# Nanobody designs against a protostome nuclear receptor domain-containing protein

Target sequence: QLCVVCGDSSSGLHYGVLSCEACKAFFKRTVQGNIRYVCSSDGKCEITKKARRSCPACRMDKCLTMGMLREGSSL

Starting nanobody (numbered sequentially along the chain): QVQLQESGGGLVQPGGSLRLSCIASGRTFSTLSFGWFRQVPGKERTFVSGILRRSDVTYYVNSVKGRFTISRDRAKNTVYLQMNSLKPEDTAVYYCAAVDISIYRRYWGQGTQVTVSS

A model of the two together, with the target as the first chain:
């Protein structure tokens, strides 16, 4: 199973989507820390296992767009 | 805030096609990423497809790749999901979602029913 955010190995659902431990930890600290990121490029950064740290703004956008749920929000 | 209104659902035979529409209002359309999700009774809402705010890069769950296409018309503030080669397992309520990354908010539409039955 692959992380829908970056394509790294996934062991299951985190925040409602198939994701890896790195994207799980990234989403958690971003939400808990209320961290705001700005893309230094054009907002089109590719998020892969090897490049996921290069643009946290685009990574967070993808986390949310793929359905990660904030702080225990339920459907 | 963002309001979303889906339309285009209905009853269709296996192998058929439908196009879902999602009209967005409230915030600047170009600053939003969008997604389609679906929900079968008794189960969680699950990701189907997404389109990112600036790049228009698209993503799909594996089960719909090659059959579904997400797109957007920025002039009409509308996101589409073209669904081809529909299967009974695609039966669900489909929800449009919008993401405003500037405030980390996700907004949902009311949903539209898609039923694929022989």
């Amino acid at each position: 199973q692959l992380c829908v955010v970056c394509g790294d190995s996934s062991s299951g659902l985190h925040y409602g989507v198939l994701s890896c431990e790195a994207c799980k930890a990234f989403f958690k600290r971003t939400v808990q820390g209320n961290i705001r990121y700005v893309c230094s490029s054009d907002g089109k950064c590719e998020i892969t296992k090897k490049a996921r740290r290069s643009c946290p703004a685009c990574r967070m956008d993808k986390c949310l767009t793929m359905g990660m749920l904030r702080e225990g929000s339920s459907l | 805030q963002v309001q979303l209104q889906e339309s285009g659902g209905g009853l269709v035979q296996p192998g058929g096609s439908l196009r879902l529409s999602c009209i967005a209002s409230g915030r600047t359309f170009s600053t939003l990423s969008f997604g389609w999700f679906r929900q079968v009774p008794g189960k969680e809402r699950t990701f189907v497809s997404g389109i990112l705010r600036r790049s228009d890069v698209t993503y799909y769950v594996n089960s719909v790749k090659g059959r579904f296409t997400i797109s957007r018309d920025r002039a009409k503030n509308t996101v589409y999901l073209q669904m081809n080669s529909l299967k009974p397992e695609d039966t669900a309520v489909y929800y449009c979602a919008a993401v405003d990354i500037s405030i980390y908010r996700r907004y949902w539409g009311q949903g539209t029913q898609v039923t694929v039955s022989s």

All structures and binding changes here are computational predictions rather than experimental observations.

## Design 1

Does p.Leu52Phe in CDR2 make the starting nanobody's association with the target less stable?

Prediction: No, stability is about the same. Leu52 rests against Thr65 in a target helix, whereas phenylalanine only grazes the target's Lys62. The nanobody's framework Trp108 also loses target Leu75. Neither loss has an evident cost, and the starting design remains the running best.

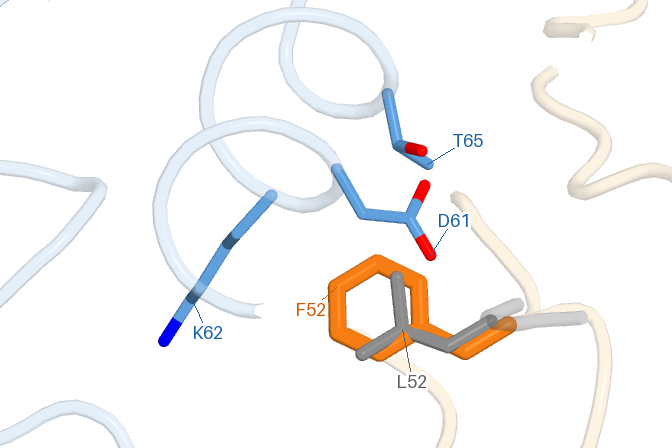
p.Leu52Phe near target Asp61, Lys62 and Thr65, with the old side chain gray, the new one orange and target residues blue. In every panel, a dashed line is a polar contact in that particular model; the text follows the consensus of the predictions, so the two can differ.

## Design 2

Is p.Leu52Trp enhancing, neutral or detrimental for interface affinity?

Prediction: Detrimental. In place of leucine's contact with target Thr65, tryptophan meets Cys58 and Lys62 and hydrogen-bonds to Asp61 and the Gly43 backbone. Elsewhere, nanobody Arg54 loses target Gly43, and Trp108 again loses Leu75. Since phenylalanine is tolerated, the larger indole may be too bulky despite its new bonds. Leucine stays.

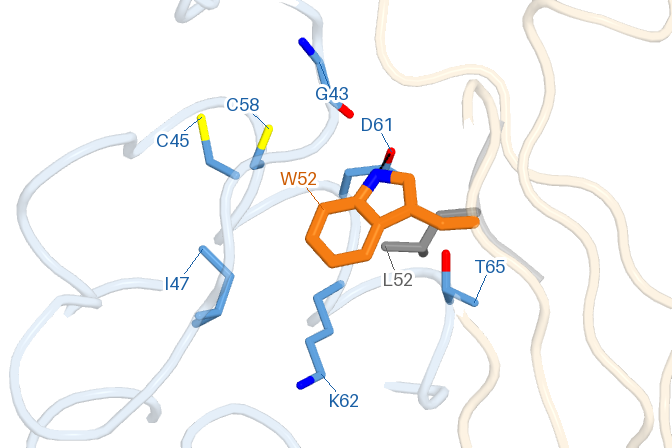
p.Leu52Trp among target Gly43, Cys58, Asp61, Lys62 and Thr65.

## Design 3

What does p.Ser102Trp in CDR3 do to the interaction with the target?

Prediction: It loosens the interaction. Serine hardly reaches the target's loop residue Arg36. Tryptophan lies against it and adds a hydrogen bond through its own backbone, while nanobody Arg54 loses target Gly43. Aromatic rings often pair well with arginine, so these contacts leave the decline unexplained. Serine is retained.

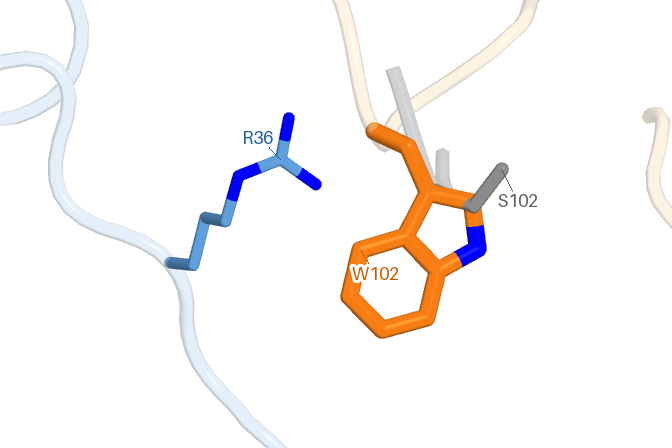
p.Ser102Trp beside target Arg36.

## Design 4

Do p.Gly50Arg and p.Leu52Arg together destabilize the association?

Prediction: Yes, it becomes far less stable. Beforehand, Gly50 skims target Thr65 and Leu52 sits against it; afterward, the nanobody cannot be placed reliably on the target. Two long, positive CDR2 side chains may crowd a helix that already carries Lys62, but neither can be blamed individually. Both are discarded.

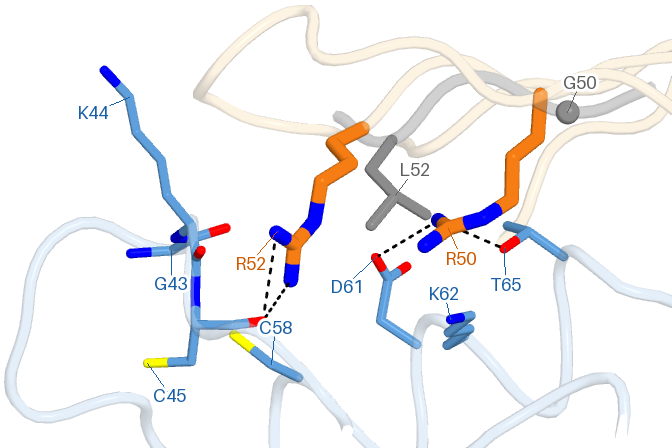
p.Gly50Arg and p.Leu52Arg near target Gly43, Lys44, Asp61, Lys62 and Thr65.

## Design 5

Classify the effect of p.Val99Asp in CDR3 on affinity: enhancing, neutral or detrimental?

Prediction: Strongly detrimental. Valine makes a nonpolar contact with the target's helical Leu64, and with aspartate no trustworthy binding arrangement emerges. A plausible cause is the cost of stripping water from a negative charge beside a hydrophobic residue, with the target's acidic Asp61 also nearby. Valine stays.

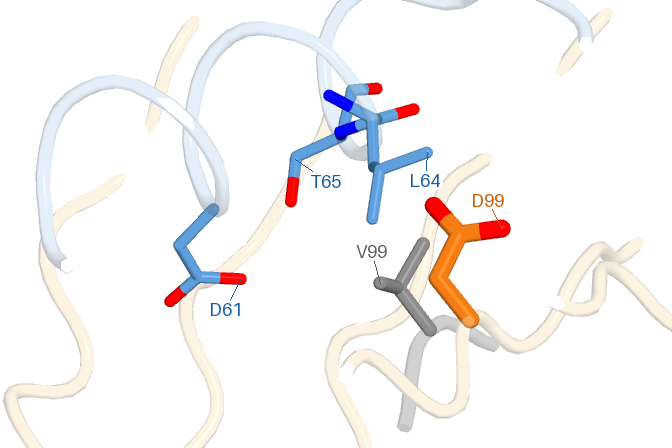
p.Val99Asp near target Asp61, Leu64 and Thr65.

## Design 6

Say what p.Ser55Tyr in CDR2 does to the interaction.

Prediction: It loosens the interaction. Serine touches the target's Lys44, while tyrosine spreads across loop residues Asp42, Gly43 and Lys44, and nanobody Val57 also reaches Lys44. However, nanobody Ser33 loses target Thr65 and Trp108 loses Leu75. Accommodating the ring may shift the nanobody enough to outweigh the local gains, and the substitution is dropped.

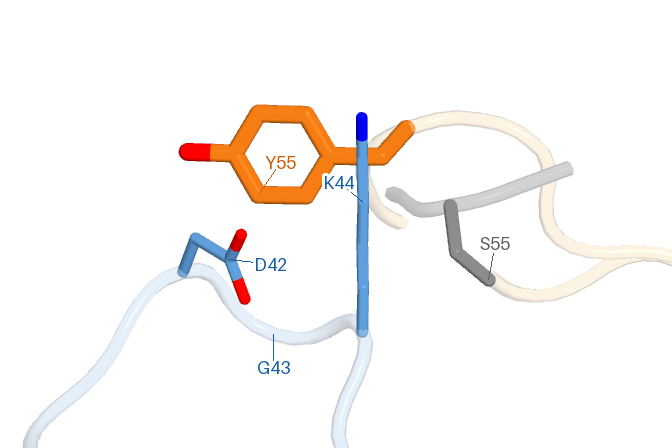
p.Ser55Tyr beside target Asp42, Gly43 and Lys44.

## Design 7

Does combining p.Gly50Glu with p.Leu52Ala make the association less stable?

Prediction: Yes, much less stable. The modelled complex is too uncertain to assign new contacts. Glutamate introduces bulk and charge where glycine lies near target Thr65, while alanine removes most of the side chain that leans on that threonine. Either or both could be responsible, and neither is kept.

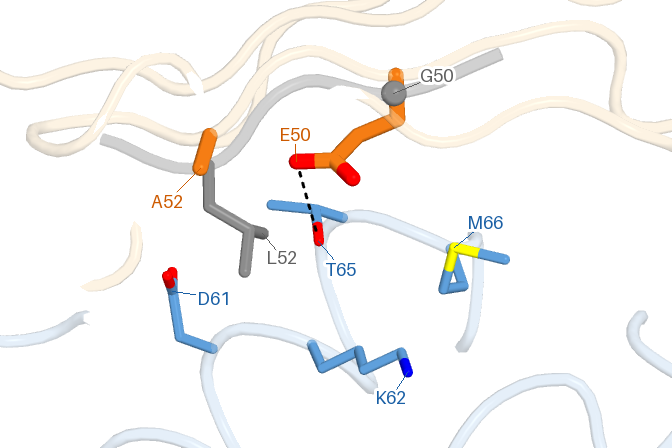
p.Gly50Glu and p.Leu52Ala near target Asp61, Lys62, Thr65 and Met66.

## Design 8

Is the pair p.Arg53Tyr in CDR2 and p.Tyr104Arg in CDR3 enhancing, neutral or detrimental for affinity?

Prediction: Neutral. Position 53 exchanges a salt bridge with target Asp61 for a faint touch. Tyr104 contacts the target's Thr30, Arg36, Met60 and Leu64 and hydrogen-bonds to the Ile35 backbone. Arginine preserves that bond and the Arg36 and Met60 contacts, though it puts two positive charges close together.

Elsewhere, nanobody Ile101 trades target Met60 for Leu64, Ser33 loses its hydrogen bond to Asp61, and Arg54 loses Gly43. Arginine's long, flat-ended side chain may partly stand in for tyrosine, although the two substitutions could mask each other. The running best is unchanged.

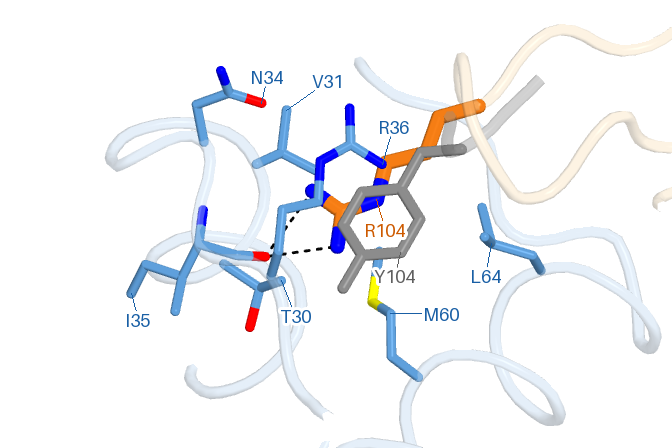
p.Tyr104Arg among target Thr30, Ile35, Arg36, Met60 and Leu64.

## Design 9

What do p.Gly50Thr and p.Tyr59Phe, both in CDR2, do to the interaction?

Prediction: They loosen it. Threonine brushes target Thr65, as glycine does, and also Met66. Phenylalanine keeps tyrosine's contacts with target Lys62 and Met66, and nanobody Val99 gains Thr65. The contacts reveal no cause, and the added bulk at 50 cannot be separated from the missing hydroxyl at 59. Both are set aside.

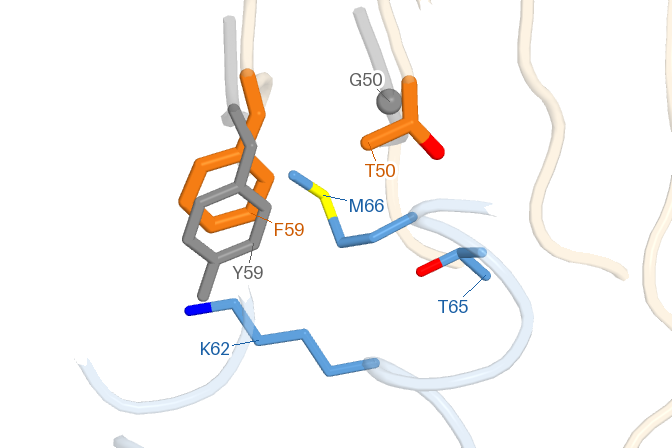
p.Gly50Thr and p.Tyr59Phe near target Lys62, Thr65 and Met66.

## Design 10

Does p.Val99Asn make the association less stable?

Prediction: No, stability is about the same. Like valine, asparagine rests against target Leu64. Nanobody Ser33 switches its hydrogen bond from target Asp61 to Thr65, and Tyr104 loses Leu64. Asparagine resembles aspartate in size but is uncharged, suggesting that charge, more than polarity, is the problem in design 5. Valine is retained.

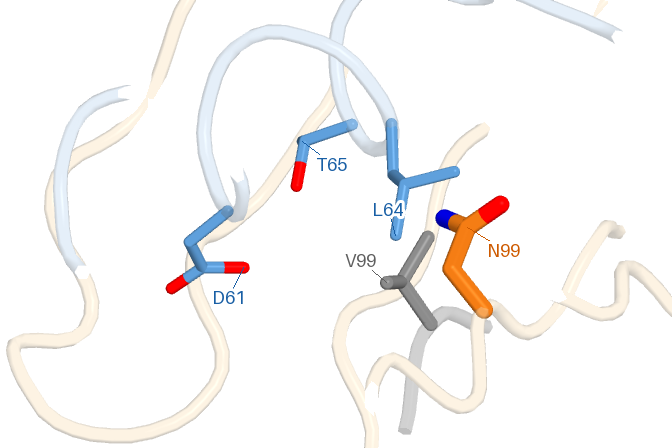
p.Val99Asn near target Asp61, Leu64 and Thr65.

## Design 11

How should the effect of p.Ile51Glu in CDR2 on affinity be classified?

Prediction: Neutral. Both residues have only marginal contact with target Thr65. The side chain probably points away from the interface, which would explain why a new charge matters so little here. The starting design is still the running best.

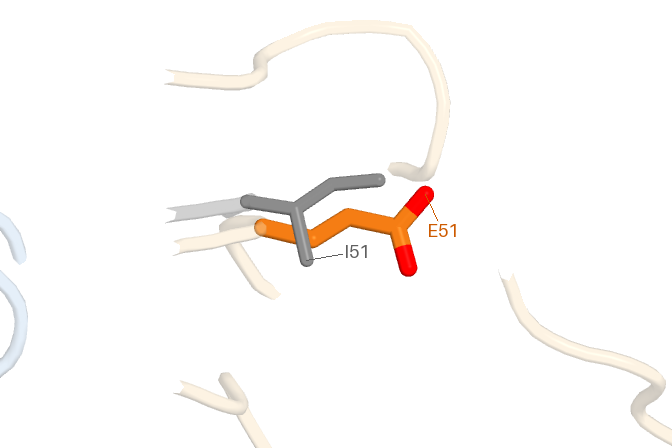
p.Ile51Glu, with no target residue close enough to be drawn.

## Design 12

Say what p.Arg106His in CDR3 does to the interaction.

Prediction: It tightens the interaction. Arginine hydrogen-bonds to the backbones of target Leu64 and Met68 and touches Gly67. Histidine keeps only the Leu64 bond but settles against Leu64 and Leu69. Nanobody Ile101 also gains Leu64, while Arg54 loses Gly43. A compact, mostly uncharged ring seems to suit these leucines better than a long cation does. This becomes the running best.

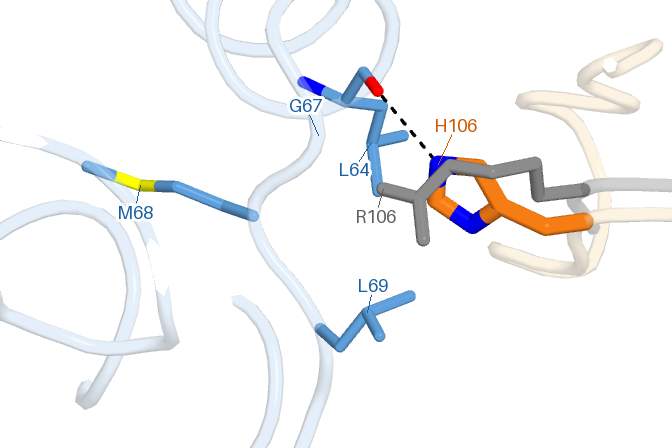
p.Arg106His beside target Leu64, Gly67, Met68 and Leu69.

## Design 13

Does adding p.Arg54Lys in CDR2 destabilize the association?

Prediction: No, stability is about the same. Arginine now only skims target Gly43, and lysine similarly skims Asp42. Exchanging one flexible positive residue for another at the interface's rim appears to matter little. The running best keeps arginine.

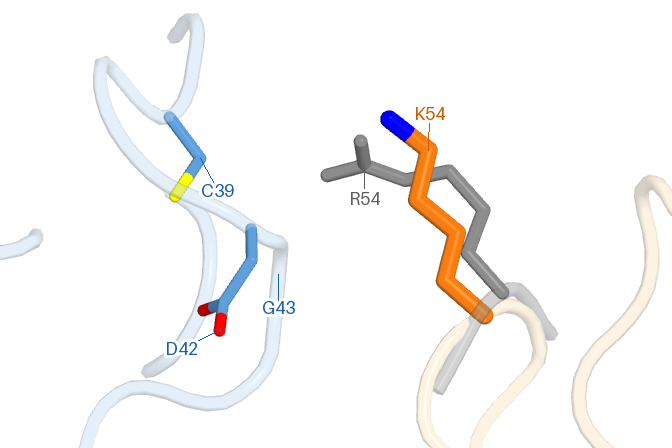
p.Arg54Lys near target Cys39, Asp42 and Gly43.

## Design 14

Is p.Ile101Val in CDR3 enhancing, neutral or detrimental for affinity?

Prediction: Enhancing. Valine keeps isoleucine's contacts with target Asp61 and Leu64. The gains appear at nanobody Tyr104, which adds a hydrogen bond to the target's Thr30 backbone and contacts with Val31 and Asn34, while Ser33 loses Thr65. Removing one methylene may let CDR3 seat more closely. The substitution joins His106 in the running best.

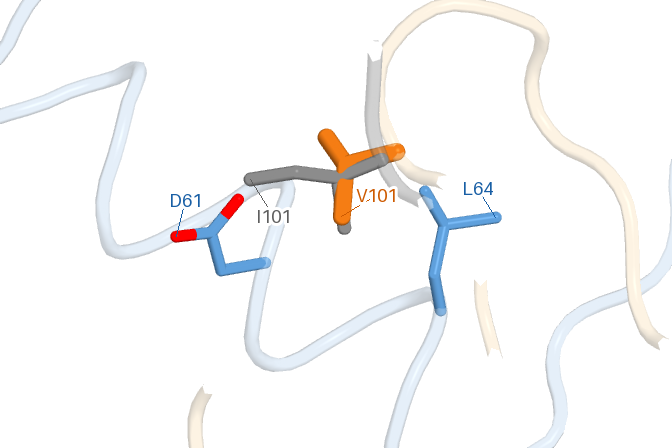
p.Ile101Val beside target Asp61 and Leu64.

## Design 15

What do p.Arg53Lys in CDR2 and p.Ile103Arg in CDR3 do to the interaction?

Prediction: They tighten it. Yet Arg53's salt bridge with target Asp61 dwindles to a slight touch from lysine. Ile103's backbone hydrogen bond to target Arg70 also disappears, and the new arginine merely brushes Arg36. These contacts do not account for the gain, and neither substitution can be credited alone. Both enter the running best.

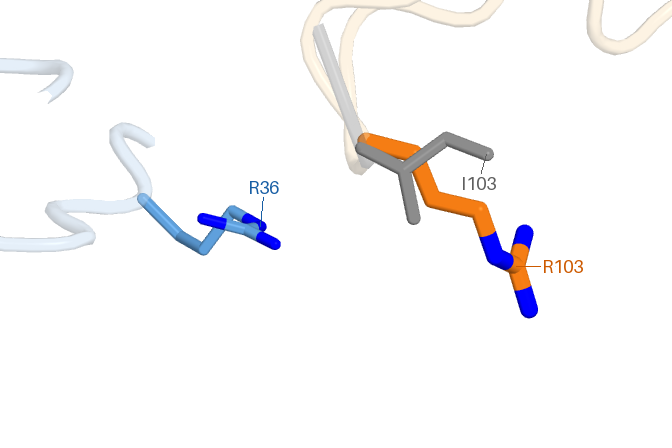
p.Ile103Arg near target Arg36.

## Design 16

Does p.Ser33Arg in CDR1 make the association less stable?

Prediction: Yes, far less stable. Serine hydrogen-bonds to target Asp61, whereas arginine presses against it and forms a salt bridge. Meanwhile, nanobody Ser55 loses its contact and backbone-directed hydrogen bond with target Gly43, and Tyr104 loses Asn34. The charges match, but the long side chain may wedge the surfaces apart. Serine stays.

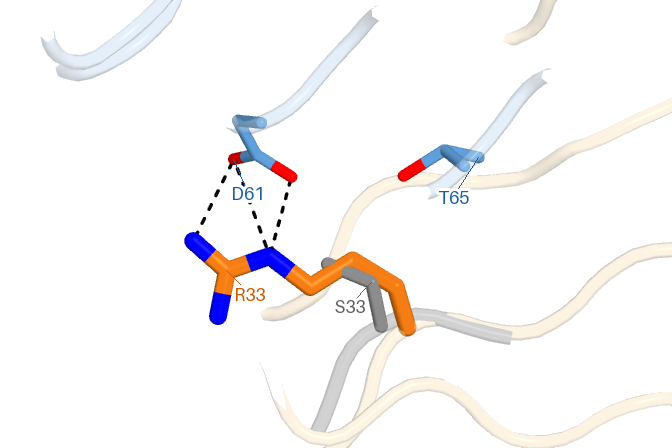
p.Ser33Arg near target Asp61 and Thr65.

## Design 17

Classify the effect of p.Ile51Leu on affinity: enhancing, neutral or detrimental?

Prediction: Neutral. Leucine, like isoleucine, scarcely reaches target Thr65. Together with the glutamate result, this suggests that side-chain chemistry here has little bearing on the interface. The substitution is not carried forward.

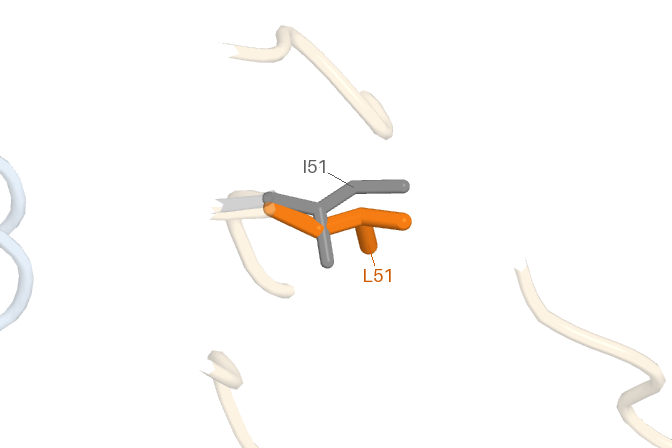
p.Ile51Leu, with no target side chain near enough to appear.

## Design 18

Say what p.Arg54Tyr does to the interaction.

Prediction: It loosens the interaction. Arginine lightly brushes the target's loop residues Cys39, Ser41, Asp42 and Gly43, while tyrosine makes no persistent contact. Because lysine is tolerated, flexibility or a positive charge near Asp42 may be useful here. Arginine is retained.

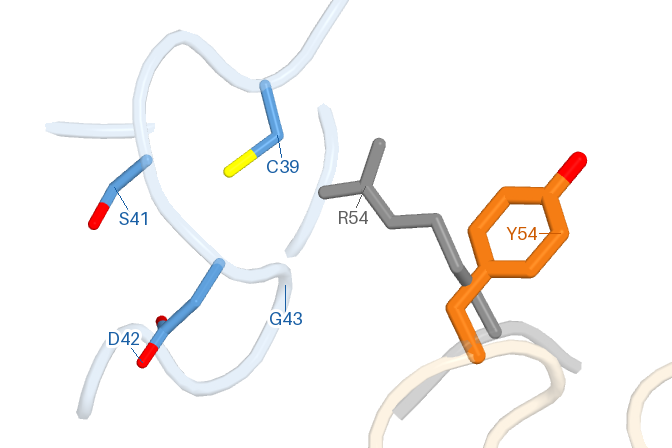
p.Arg54Tyr near target Cys39, Ser41, Asp42 and Gly43.

## What the predictions favor

The best overall is design 15, carrying p.Arg53Lys, p.Ile101Val, p.Ile103Arg and p.Arg106His. Its interface is modelled with confidence, and it is predicted to bind far better than the starting nanobody.

Final sequence: QVQLQESGGGLVQPGGSLRLSCIASGRTFSTLSFGWFRQVPGKERTFVSGILKRSDVTYYVNSVKGRFTISRDRAKNTVYLQMNSLKPEDTAVYYCAAVDVSRYRHYWGQGTQVTVSS

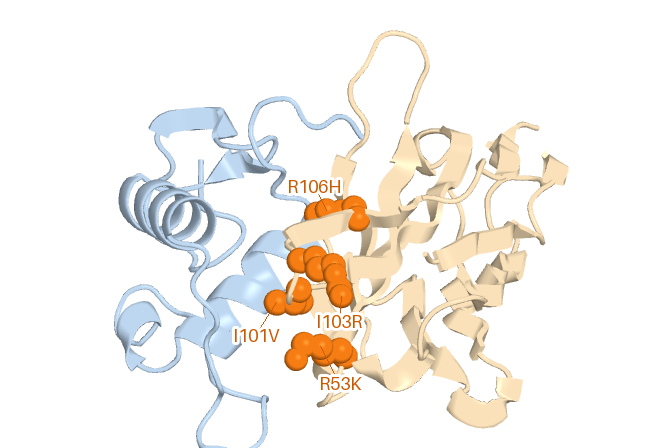
The final complex, with the target pale blue, the nanobody pale orange and side chains that differ from the start as orange spheres.

The predictions favor close, largely uncharged coverage of the target helix spanning Met60 to Met66. Around its Leu64, the nanobody does best with a small uncharged residue at 99, valine at 101 and histidine at 106, which also reaches Leu69. Nanobody Tyr104 links that helix to the target's Thr30, Val31 and Asn34–Arg36 loop through ring contacts and hydrogen bonds, although arginine is tolerated there in one paired substitution.

Nanobody Leu52 covers target Asp61 and Thr65, and aromatic Phe37, Phe47 and Tyr59 surround Met66. Small serines at 33, 55 and 102 supply hydrogen bonds to target Asp61, Gly43 and Arg36, respectively, the last through the serine's backbone. Position 54 suits arginine or lysine, while 51 is permissive.

The predictions disfavor aspartate at 99, arginine at 33, tryptophan at 52 or 102, and tyrosine at 54 or 55. Glycine is the cautious choice at 50, though its replacements are tested only in pairs. On this target, fit appears to matter more than extra contacts or an added salt bridge.